Designing a minibinder against a Natronospirillum DUF2846 domain-containing protein

Target sequence: MNYRMSTLLVSFLFVLSACSSLPSEPEGDMALLVFPMETSTAPGNSIWWDYQIFAENMDTGERKPFFLRPAPRVEYEIVVLDTGGRFLLNGWNSRNRNNNRVNQHGLSRYATARSGHLNLYPHRLVVRSENNNQRRRFVPMHPQEQEALLEQIRRDHPDMNNWPSFISGGSLED

Starting minibinder: MKAEEVLELLEEAKKRLEEAPEGAAELIDAALEAFDNANYAVDGDPDYDVNDEEKEEIREAYEDLKESYVEFIREHVPQ

A model of the two together, with the target as the first chain:
């Protein structure tokens, strides 16, 4: 029993390490999907919600959680996908970091993730905390902001320099 | 924003998605706007003036739009 639980924990850690040390070139149908983020707090306020987007690959039917953890100076989250596809972002929850209370919320968006690419979702999740309240919005990114973020990601993760970029989003063509 | 305005966004986005696919990016953007406003209203965002009965009306219109939206994405957005 304990040995199997330890094995599961080690396997989870290896998956996380594998995500942070991706091959220098894309392999198979793998895709990377980036969710831009921005957080701000008024004096005396903090960020206490984590988000889990319920994503479904419309092409395969596979469901996958996308975890977004807003925090000061955190400007993106990278989701590692086994394959590309058209992902329906179909609802999400928020979890309070302090007491683990979970609230369900609606969301209806889609993201196209092209296999073999570093895909950028072109809307930034903006989280603002003020007056003991936290508001969240997806805000379209200006093209210059998109390019600047991709350059930052490549500086933060040099192993991604050989991944061609693709702008994910709600349009039929780029 | 009043519930009637949110319902109008949802209904108009649904009509546009069902009638014509030209300007598909614009149609998708309209649906996203309608979804976002509906979700903020149902979540109790203070910018929205919506009572509990109106939230239920919004949820129903939301699901109708979502059906049209998913079908549109499946038919028109390349893999």
């Amino acid at each position: 029993m304990n040995y199997r639980m330890s094995t599961l924990l080690v396997s989870f850690l290896f998956v996380l390490s594998a995500c942070s040390s991706l091959p220098s070139e894309p392999e198979g149908d793998m895709a990377l999907l980036v969710f831009p983020m921005e957080t701000s707090t008024a004096p005396g306020n903090s960020i206490w919600w984590d988000y889990q987007i319920f994503a479904e690959n419309m092409d395969t039917g596979e469901r996958k959680p996308f975890f977004l953890r807003p925090a000061p100076r955190v400007e993106y989250e990278i989701v590692v996908l086994d394959t590309g596809g058209r992902f329906l972002l179909n609802g999400w929850n928020s979890r309070n970091r302090n007491n683990n209370r979970v609230n369900q919320h609606g969301l209806s968006r889609y993201a196209t993730a092209r296999s073999g690419h570093l895909n950028l979702y072109p809307h930034r999740l903006v989280v603002r905390s003020e007056n003991n309240n936290q508001r969240r919005r997806f805000v379209p990114m200006h093209p210059q902001e998109q390019e600047a973020l991709l350059e930052q990601i490549r500086r933060d993760h040099p192993d991604m320099n050989n991944w061609p970029s693709f702008i994910s989003g709600g349009s039929l063509e780029d | 924003m009043k519930a009637e305005e949110v319902l109008e966004l949802l209904e108009e986005a649904k009509k546009r998605l069902e009638e014509a696919p030209e300007g598909a990016a614009e149609l998708i953007d309209a649906a996203l706007e309608a979804f976002d406003n509906a979700n903020y209203a149902v979540d109790g965002d203070p910018d929205y003036d919506v009572n509990d009965e109106e939230k239920e009306e919004i949820r129903e219109a939301y699901e109708d739009l979502k059906e049209s939206y998913v079908e549109f994405i499946r038919e028109h957005v390349p893999q």

All structures and binding outcomes described here come from computer prediction, and none has been measured.

Trial 1. Y62H replaces a helix 3 tyrosine that hydrogen bonds to both the backbone and the side chain of the target's S108. The result is a poorer predicted binder. Histidine keeps only the side-chain bond, and a new salt bridge from binder D47 to target R137 does not make up the difference. The shorter residue probably cannot reach both partners.

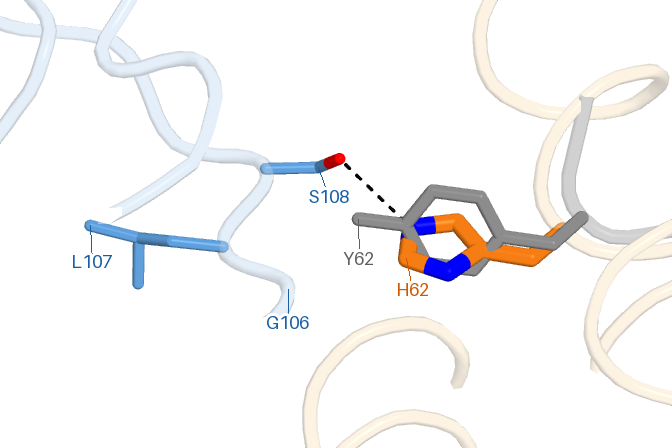
Y62H beside target G106, L107 and S108, with the old side chain in gray, the new one in orange and target residues in blue. These views use one predicted model apiece and draw its polar contacts as dashes; the discussion ignores those that don't recur across predictions.

Trial 2. N39K changes a helix 2 asparagine that lies against target G106 and hydrogen bonds to its backbone. The modelled interaction gets much weaker. There is no reliable binding pose from which to read new contacts. Plausibly, a long, positive lysine is a poor substitute for a compact amide so close to the backbone of an arginine-rich surface.

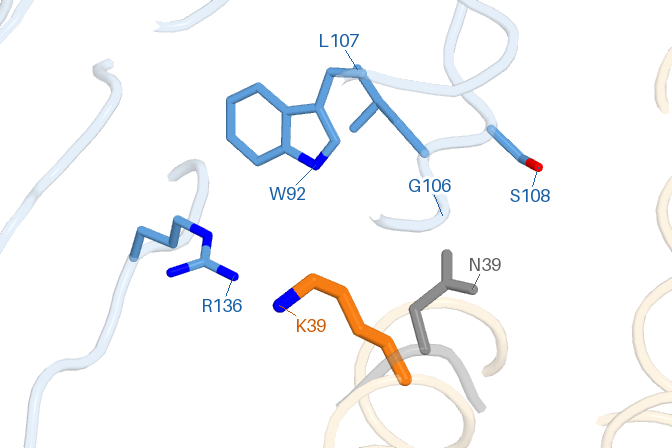
N39K with target W92, G106, L107, S108 and R136.

Trial 3. D43G, V77R and Q79R go in together. In helix 2, D43 hydrogen bonds to target H105 and forms a salt bridge with R136. In the binder's tail, V77 touches target Y110 and bonds to R86 through its backbone, while Q79 rests on target D59. The combination ranks far lower. G43 has no lasting contact, R79 only grazes the target's last residues, and R77 sits against the like-charged R86. Lost pairing and charge repulsion are both plausible causes, but they cannot be separated here.

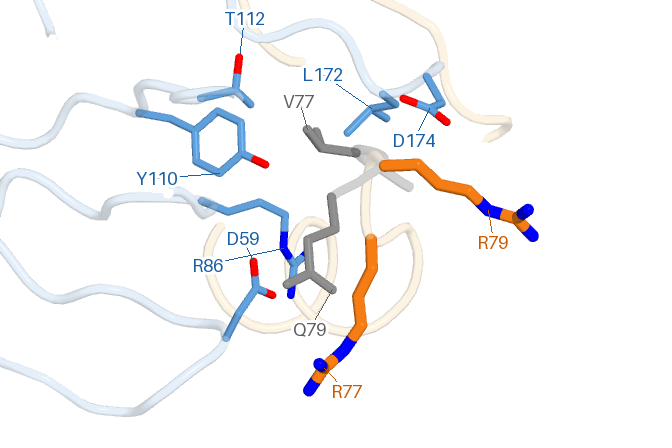
V77R and Q79R near target D59, R86, Y110 and L172.

Trial 4. Y69I replaces a helix 3 tyrosine that leans on target R109 and hydrogen bonds to the backbone of Y110. This is expected to hurt. Isoleucine touches target Y110 but has no hydroxyl to make the bond, and binder N39 also loses its bond to target G106. The site seems to reward tyrosine's combination of a broad ring and a polar tip.

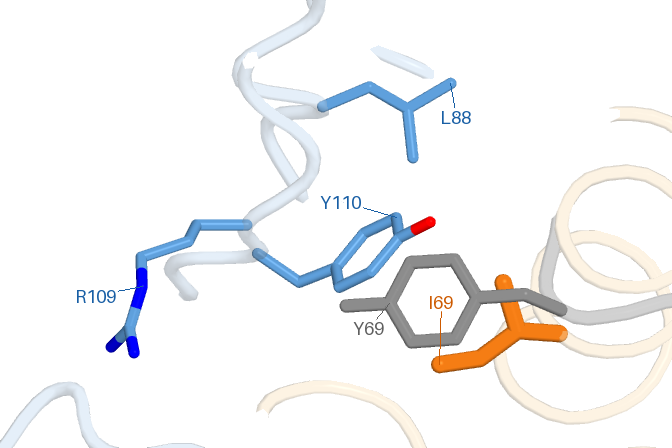
Y69I with target L88, R109 and Y110.

Trial 5. H76I alters a helix 3 residue that has no persistent contact with the target. The replacement is predicted to be harmful. Isoleucine makes no lasting contact either, so the interface offers no explanation.

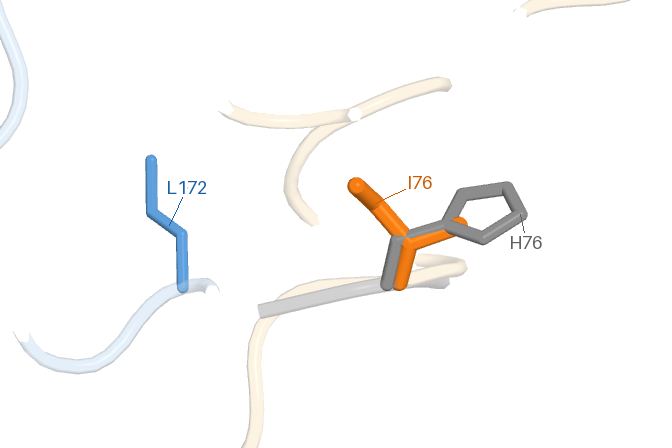
H76I and target L172.

Trial 6. I28V, D43I and Y69R are combined. I28, in helix 2, sits against target Y110. Binder D43 pairs with target H105 and R136, and binder Y69 engages target R109 and the Y110 backbone. The design is a much poorer predicted binder. V28 touches target Y110 and G170, I43 rests on H105, and R69 lies along R109 and Y110. The polar bonds at 43 and 69 are gone, as are those from binder Y62 and K66 to the target's S108 side chain and N90. That collective loss probably matters, though no single replacement can be blamed.

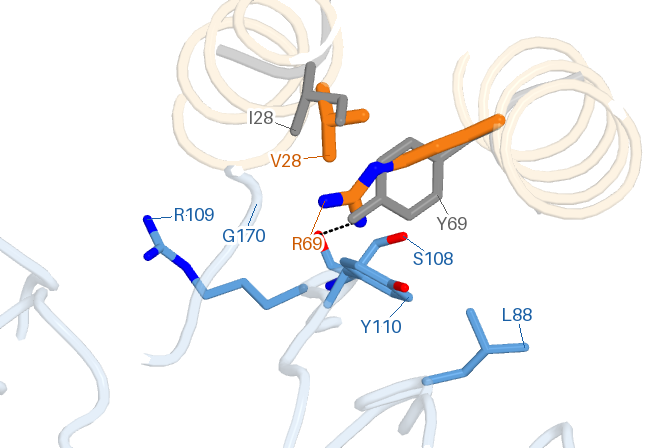
I28V and Y69R among target L88, S108, R109, Y110 and G170.

Trial 7. Y40W enlarges a helix 2 ring that rests on target R137. The design ranks about the same, and the starting sequence remains the current lead. Tryptophan only brushes target R136 and R137, which suggests that ring packing here contributes little.

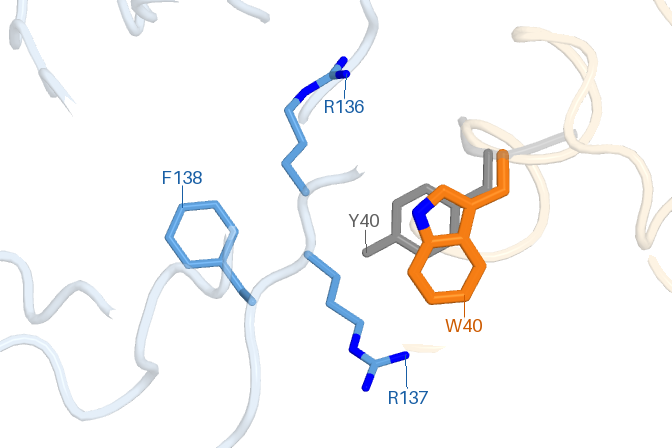
Y40W next to target R136, R137 and F138.

Trial 8. I28L swaps the isoleucine against target Y110 for its isomer. The modelled interaction gets stronger, and this design becomes the current lead. Leucine holds on to target Y110 and also reaches L172. Branching farther from the backbone probably lets it span the two hydrophobic side chains, and leucine generally suits a helix well.

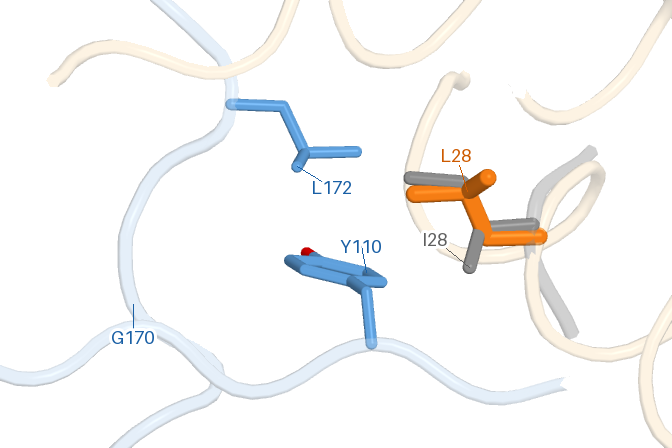
I28L with target Y110, G170 and L172.

Trial 9. L32A trims a helix 2 leucine that contacts target R109. It is expected to help, and A32 joins L28 in the current lead. Alanine still touches target R109, while binder R74 loses contact with target M58. No new contact accounts for the gain, though a small side chain may leave more room for R109, which pairs with binder D36.

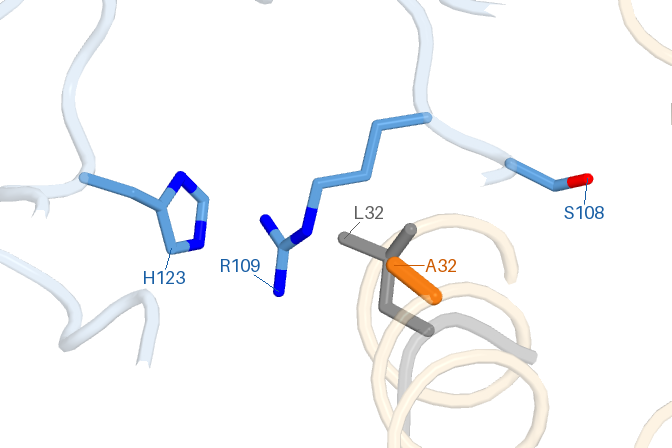
L32A with target S108, R109 and H123.

Trial 10. L28Q, F35V and V70A change three hydrophobic contacts: L28 on target Y110 and L172, F35 in helix 2 on target S108, and V70 in helix 3 on target L88. The design ranks far below the current lead. The binder settles in a shifted position, with Q28 bonded to the target's S108 backbone, V35 on G106 and A70 still on L88. Binder A32 and D36 both lose target R109. These hydrophobic side chains probably help seat the helices, but their individual roles are not resolved.

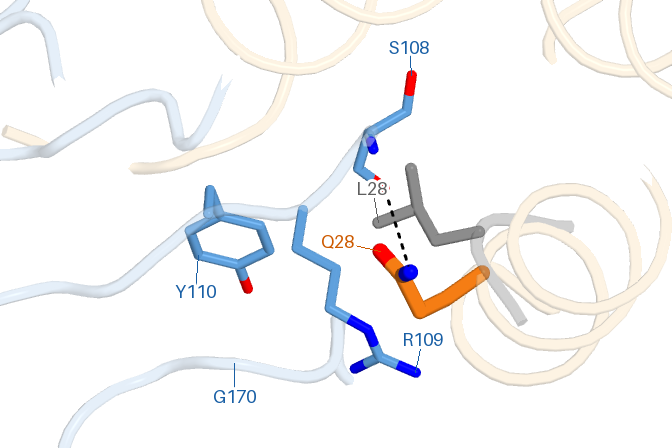
L28Q near target S108, R109, Y110 and G170, with the old binder superimposed on the new pose.

Trial 11. Y40E replaces a tyrosine that, in the current lead, touches target R137 and hydrogen bonds to the R136 backbone. This gives a better predicted binder, and E40 is carried forward. Glutamate forms a salt bridge with target R137, while binder D45 gives up that arginine and keeps R135. Since tryptophan changed little here, complementary charge appears more useful than aromatic bulk.

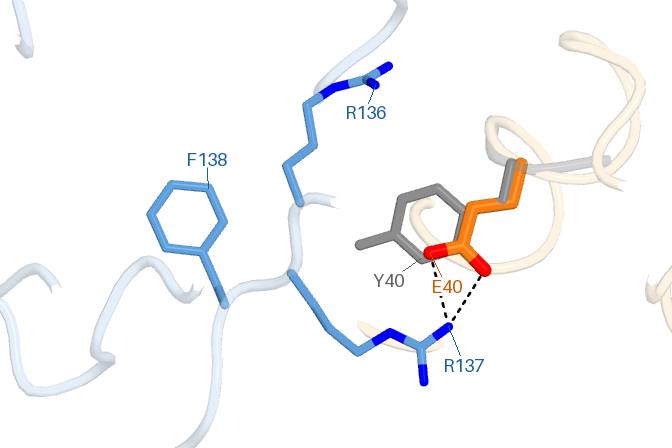
Y40E beside target R136, R137 and F138.

Trial 12. A24P puts proline at the start of helix 2, where alanine makes only glancing contact with target L172. The modelled interaction gets weaker. Proline finds no stable partner, and binder V77 also loses its contact with L172. In this sequence, the rigid residue may disturb how the end of the target lies against the binder.

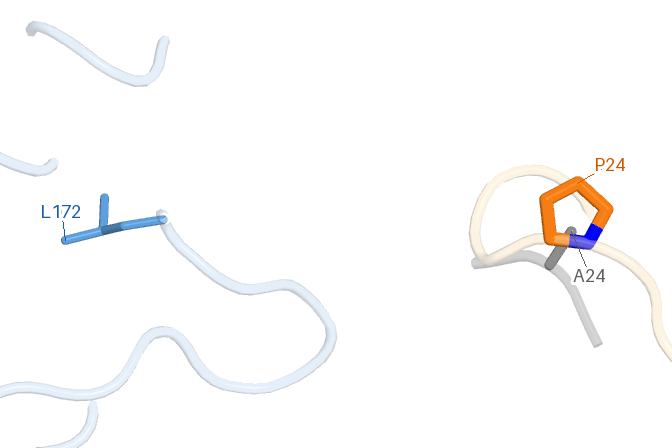
A24P and target L172.

Trial 13. V77I adds a methyl group to the tail valine, which now touches target R86, Y110 and L172 and keeps its backbone bond to R86. The replacement is predicted to be very harmful. Isoleucine makes all the same contacts, so they do not explain the drop. A tight limit on space is one possibility.

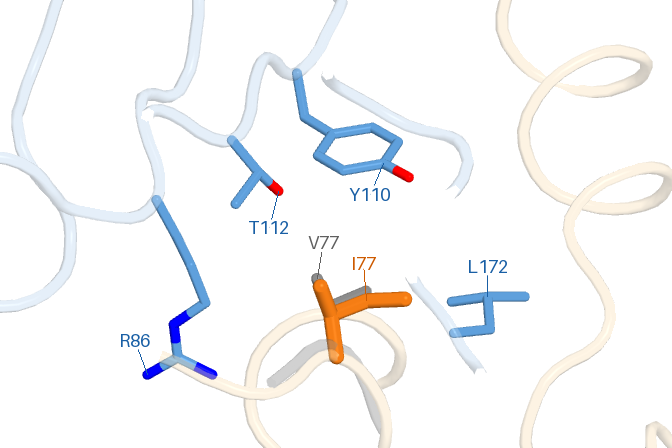
V77I among target R86, Y110, T112 and L172.

Trial 14. A24P, E26V and N37I all fall in helix 2. A24 just grazes target L172, and neither E26 nor N37 has a lasting target contact. The design ranks higher and becomes the current lead, with all three retained. P24 now lies against target L172 and E173, V26 touches D174, and the backbone of binder A25 hydrogen bonds to that of target E173. I37 has no steady partner. Removing the negative E26 may let the target's acidic end approach. Proline alone ranked lower, so the gain depends on one or both accompanying replacements, and this trial cannot say which.

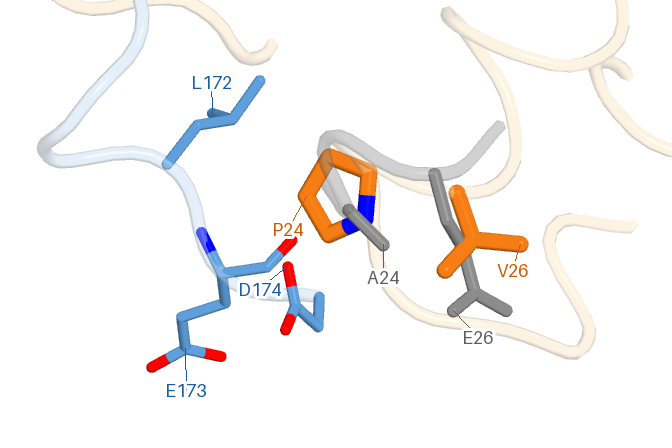
A24P and E26V with target L172, E173 and D174.

Trial 15. G23N changes the loop glycine just before helix 2, which lightly touches target E173 and D174. This is expected to hurt. Asparagine only skims D174, and three neighboring contacts disappear: binder P24 with target E173, the A25 backbone bond to E173, and V26 with D174. Glycine's small size or backbone freedom probably allows the target's end to fit here.

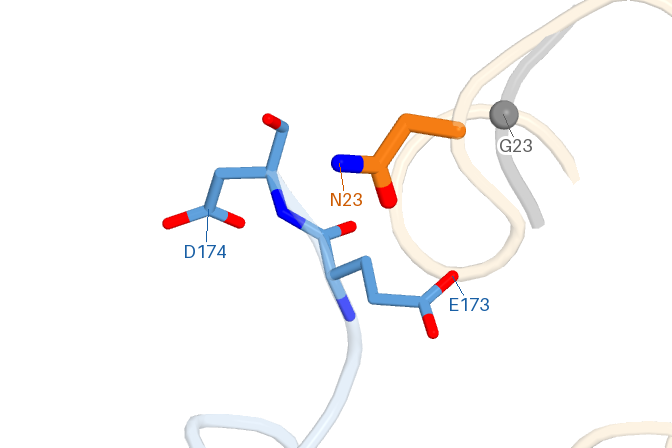
G23N near target E173 and D174.

Trial 16. G23I, K66R and Q79L are tried together. G23 borders target E173 and D174, K66 in helix 3 hydrogen bonds to target N90, and Q79 touches and hydrogen bonds to target D59. The modelled interaction gets far weaker. R66 keeps the N90 bond, L79 contacts target R86 instead of D59, and I23 has no stable contact. The same three neighboring contacts vanish as with G23N, which fits a need for glycine, although the other replacements may share responsibility.

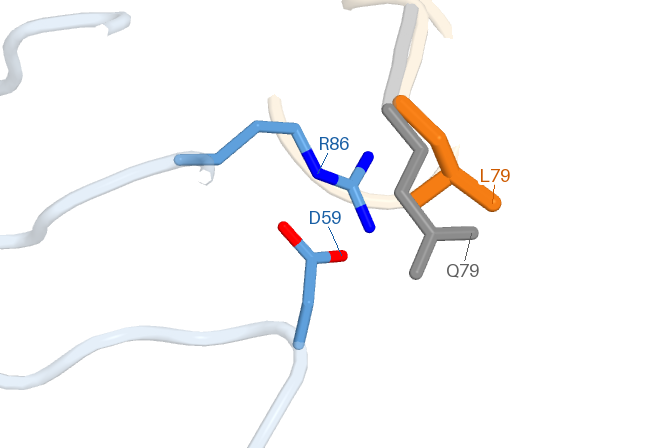
Q79L with target D59 and R86.

Trial 17. A25Y, V77K and Q79H alter both helix 2 and the tail. A25 touches target L172 and shares a backbone bond with E173, V77 sits against target R86, Y110 and L172, and Q79 bonds to target D59. The result is a poorer predicted binder. Y25 contacts target G169, G170 and S171 instead, binder P24 and V26 lose the target's end, and neither K77 nor H79 finds a steady partner. The bulky tyrosine may displace that end, but the losses in the tail could matter as much.

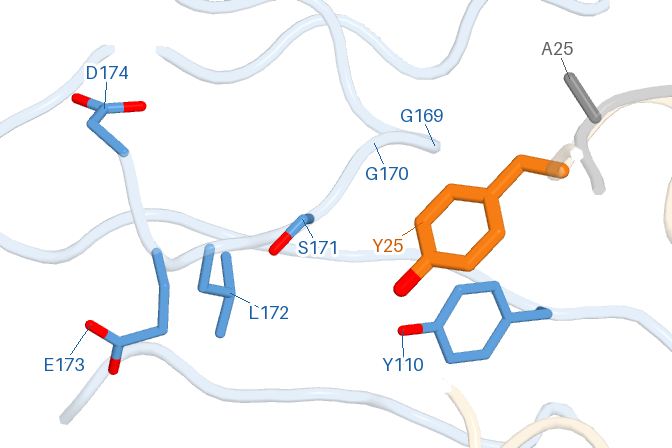
A25Y with target Y110 and the stretch from G169 to D174.

The best design overall comes from trial 14 and carries A24P, E26V, I28L, L32A, N37I and Y40E. It ranks far above the starting minibinder, and its interface is predicted with confidence.

Final minibinder: MKAEEVLELLEEAKKRLEEAPEGPAVLLDAAAEAFDIANEAVDGDPDYDVNDEEKEEIREAYEDLKESYVEFIREHVPQ

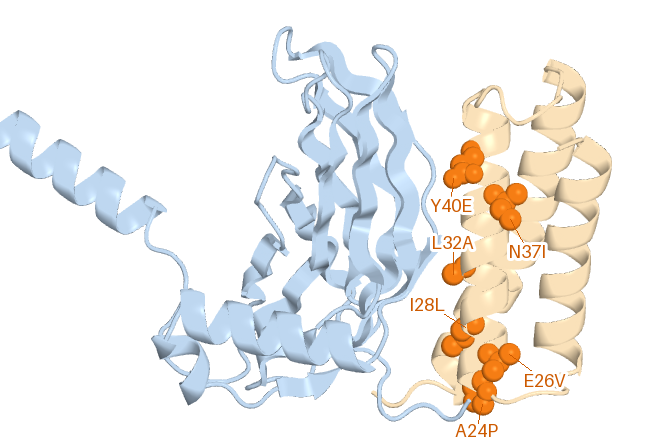
The final complex, with the target in pale blue, the binder in pale orange and the side chains that differ from the start as orange spheres.

The predictions favor a binder that meets this target's arginines with acidic side chains: D36 for target R109, E40 for R137, D43 for R136, and D45 and D47 for R135. Along the target's G106 to Y110 stretch, they favor polar groups that reach the backbone, supplied by binder N39, Y62 and Y69. Binder K66 and Q79 add hydrogen bonds to target N90 and D59, though neither was changed alone.

For hydrophobic packing, the predictions reward fit over size: leucine at binder position 28 against target Y110, alanine at 32 beside R109, and valine at 77 against R86, Y110 and L172. Binder F35, V70 and I73 complete that surface. The target's L172 to D174 end is best accommodated by glycine at 23 followed by P24, A25 and V26, with proline favored only in the company of V26 and I37.

The predictions argue against lysine at binder position 39, giving up the tyrosines at 62 and 69, adding a side chain at 23, enlarging V77 even slightly, and putting isoleucine at 76. Positive charge next to target R86, loss of the acid at 43 and bulk at 25 also look unfavorable, although those appear only in combined replacements.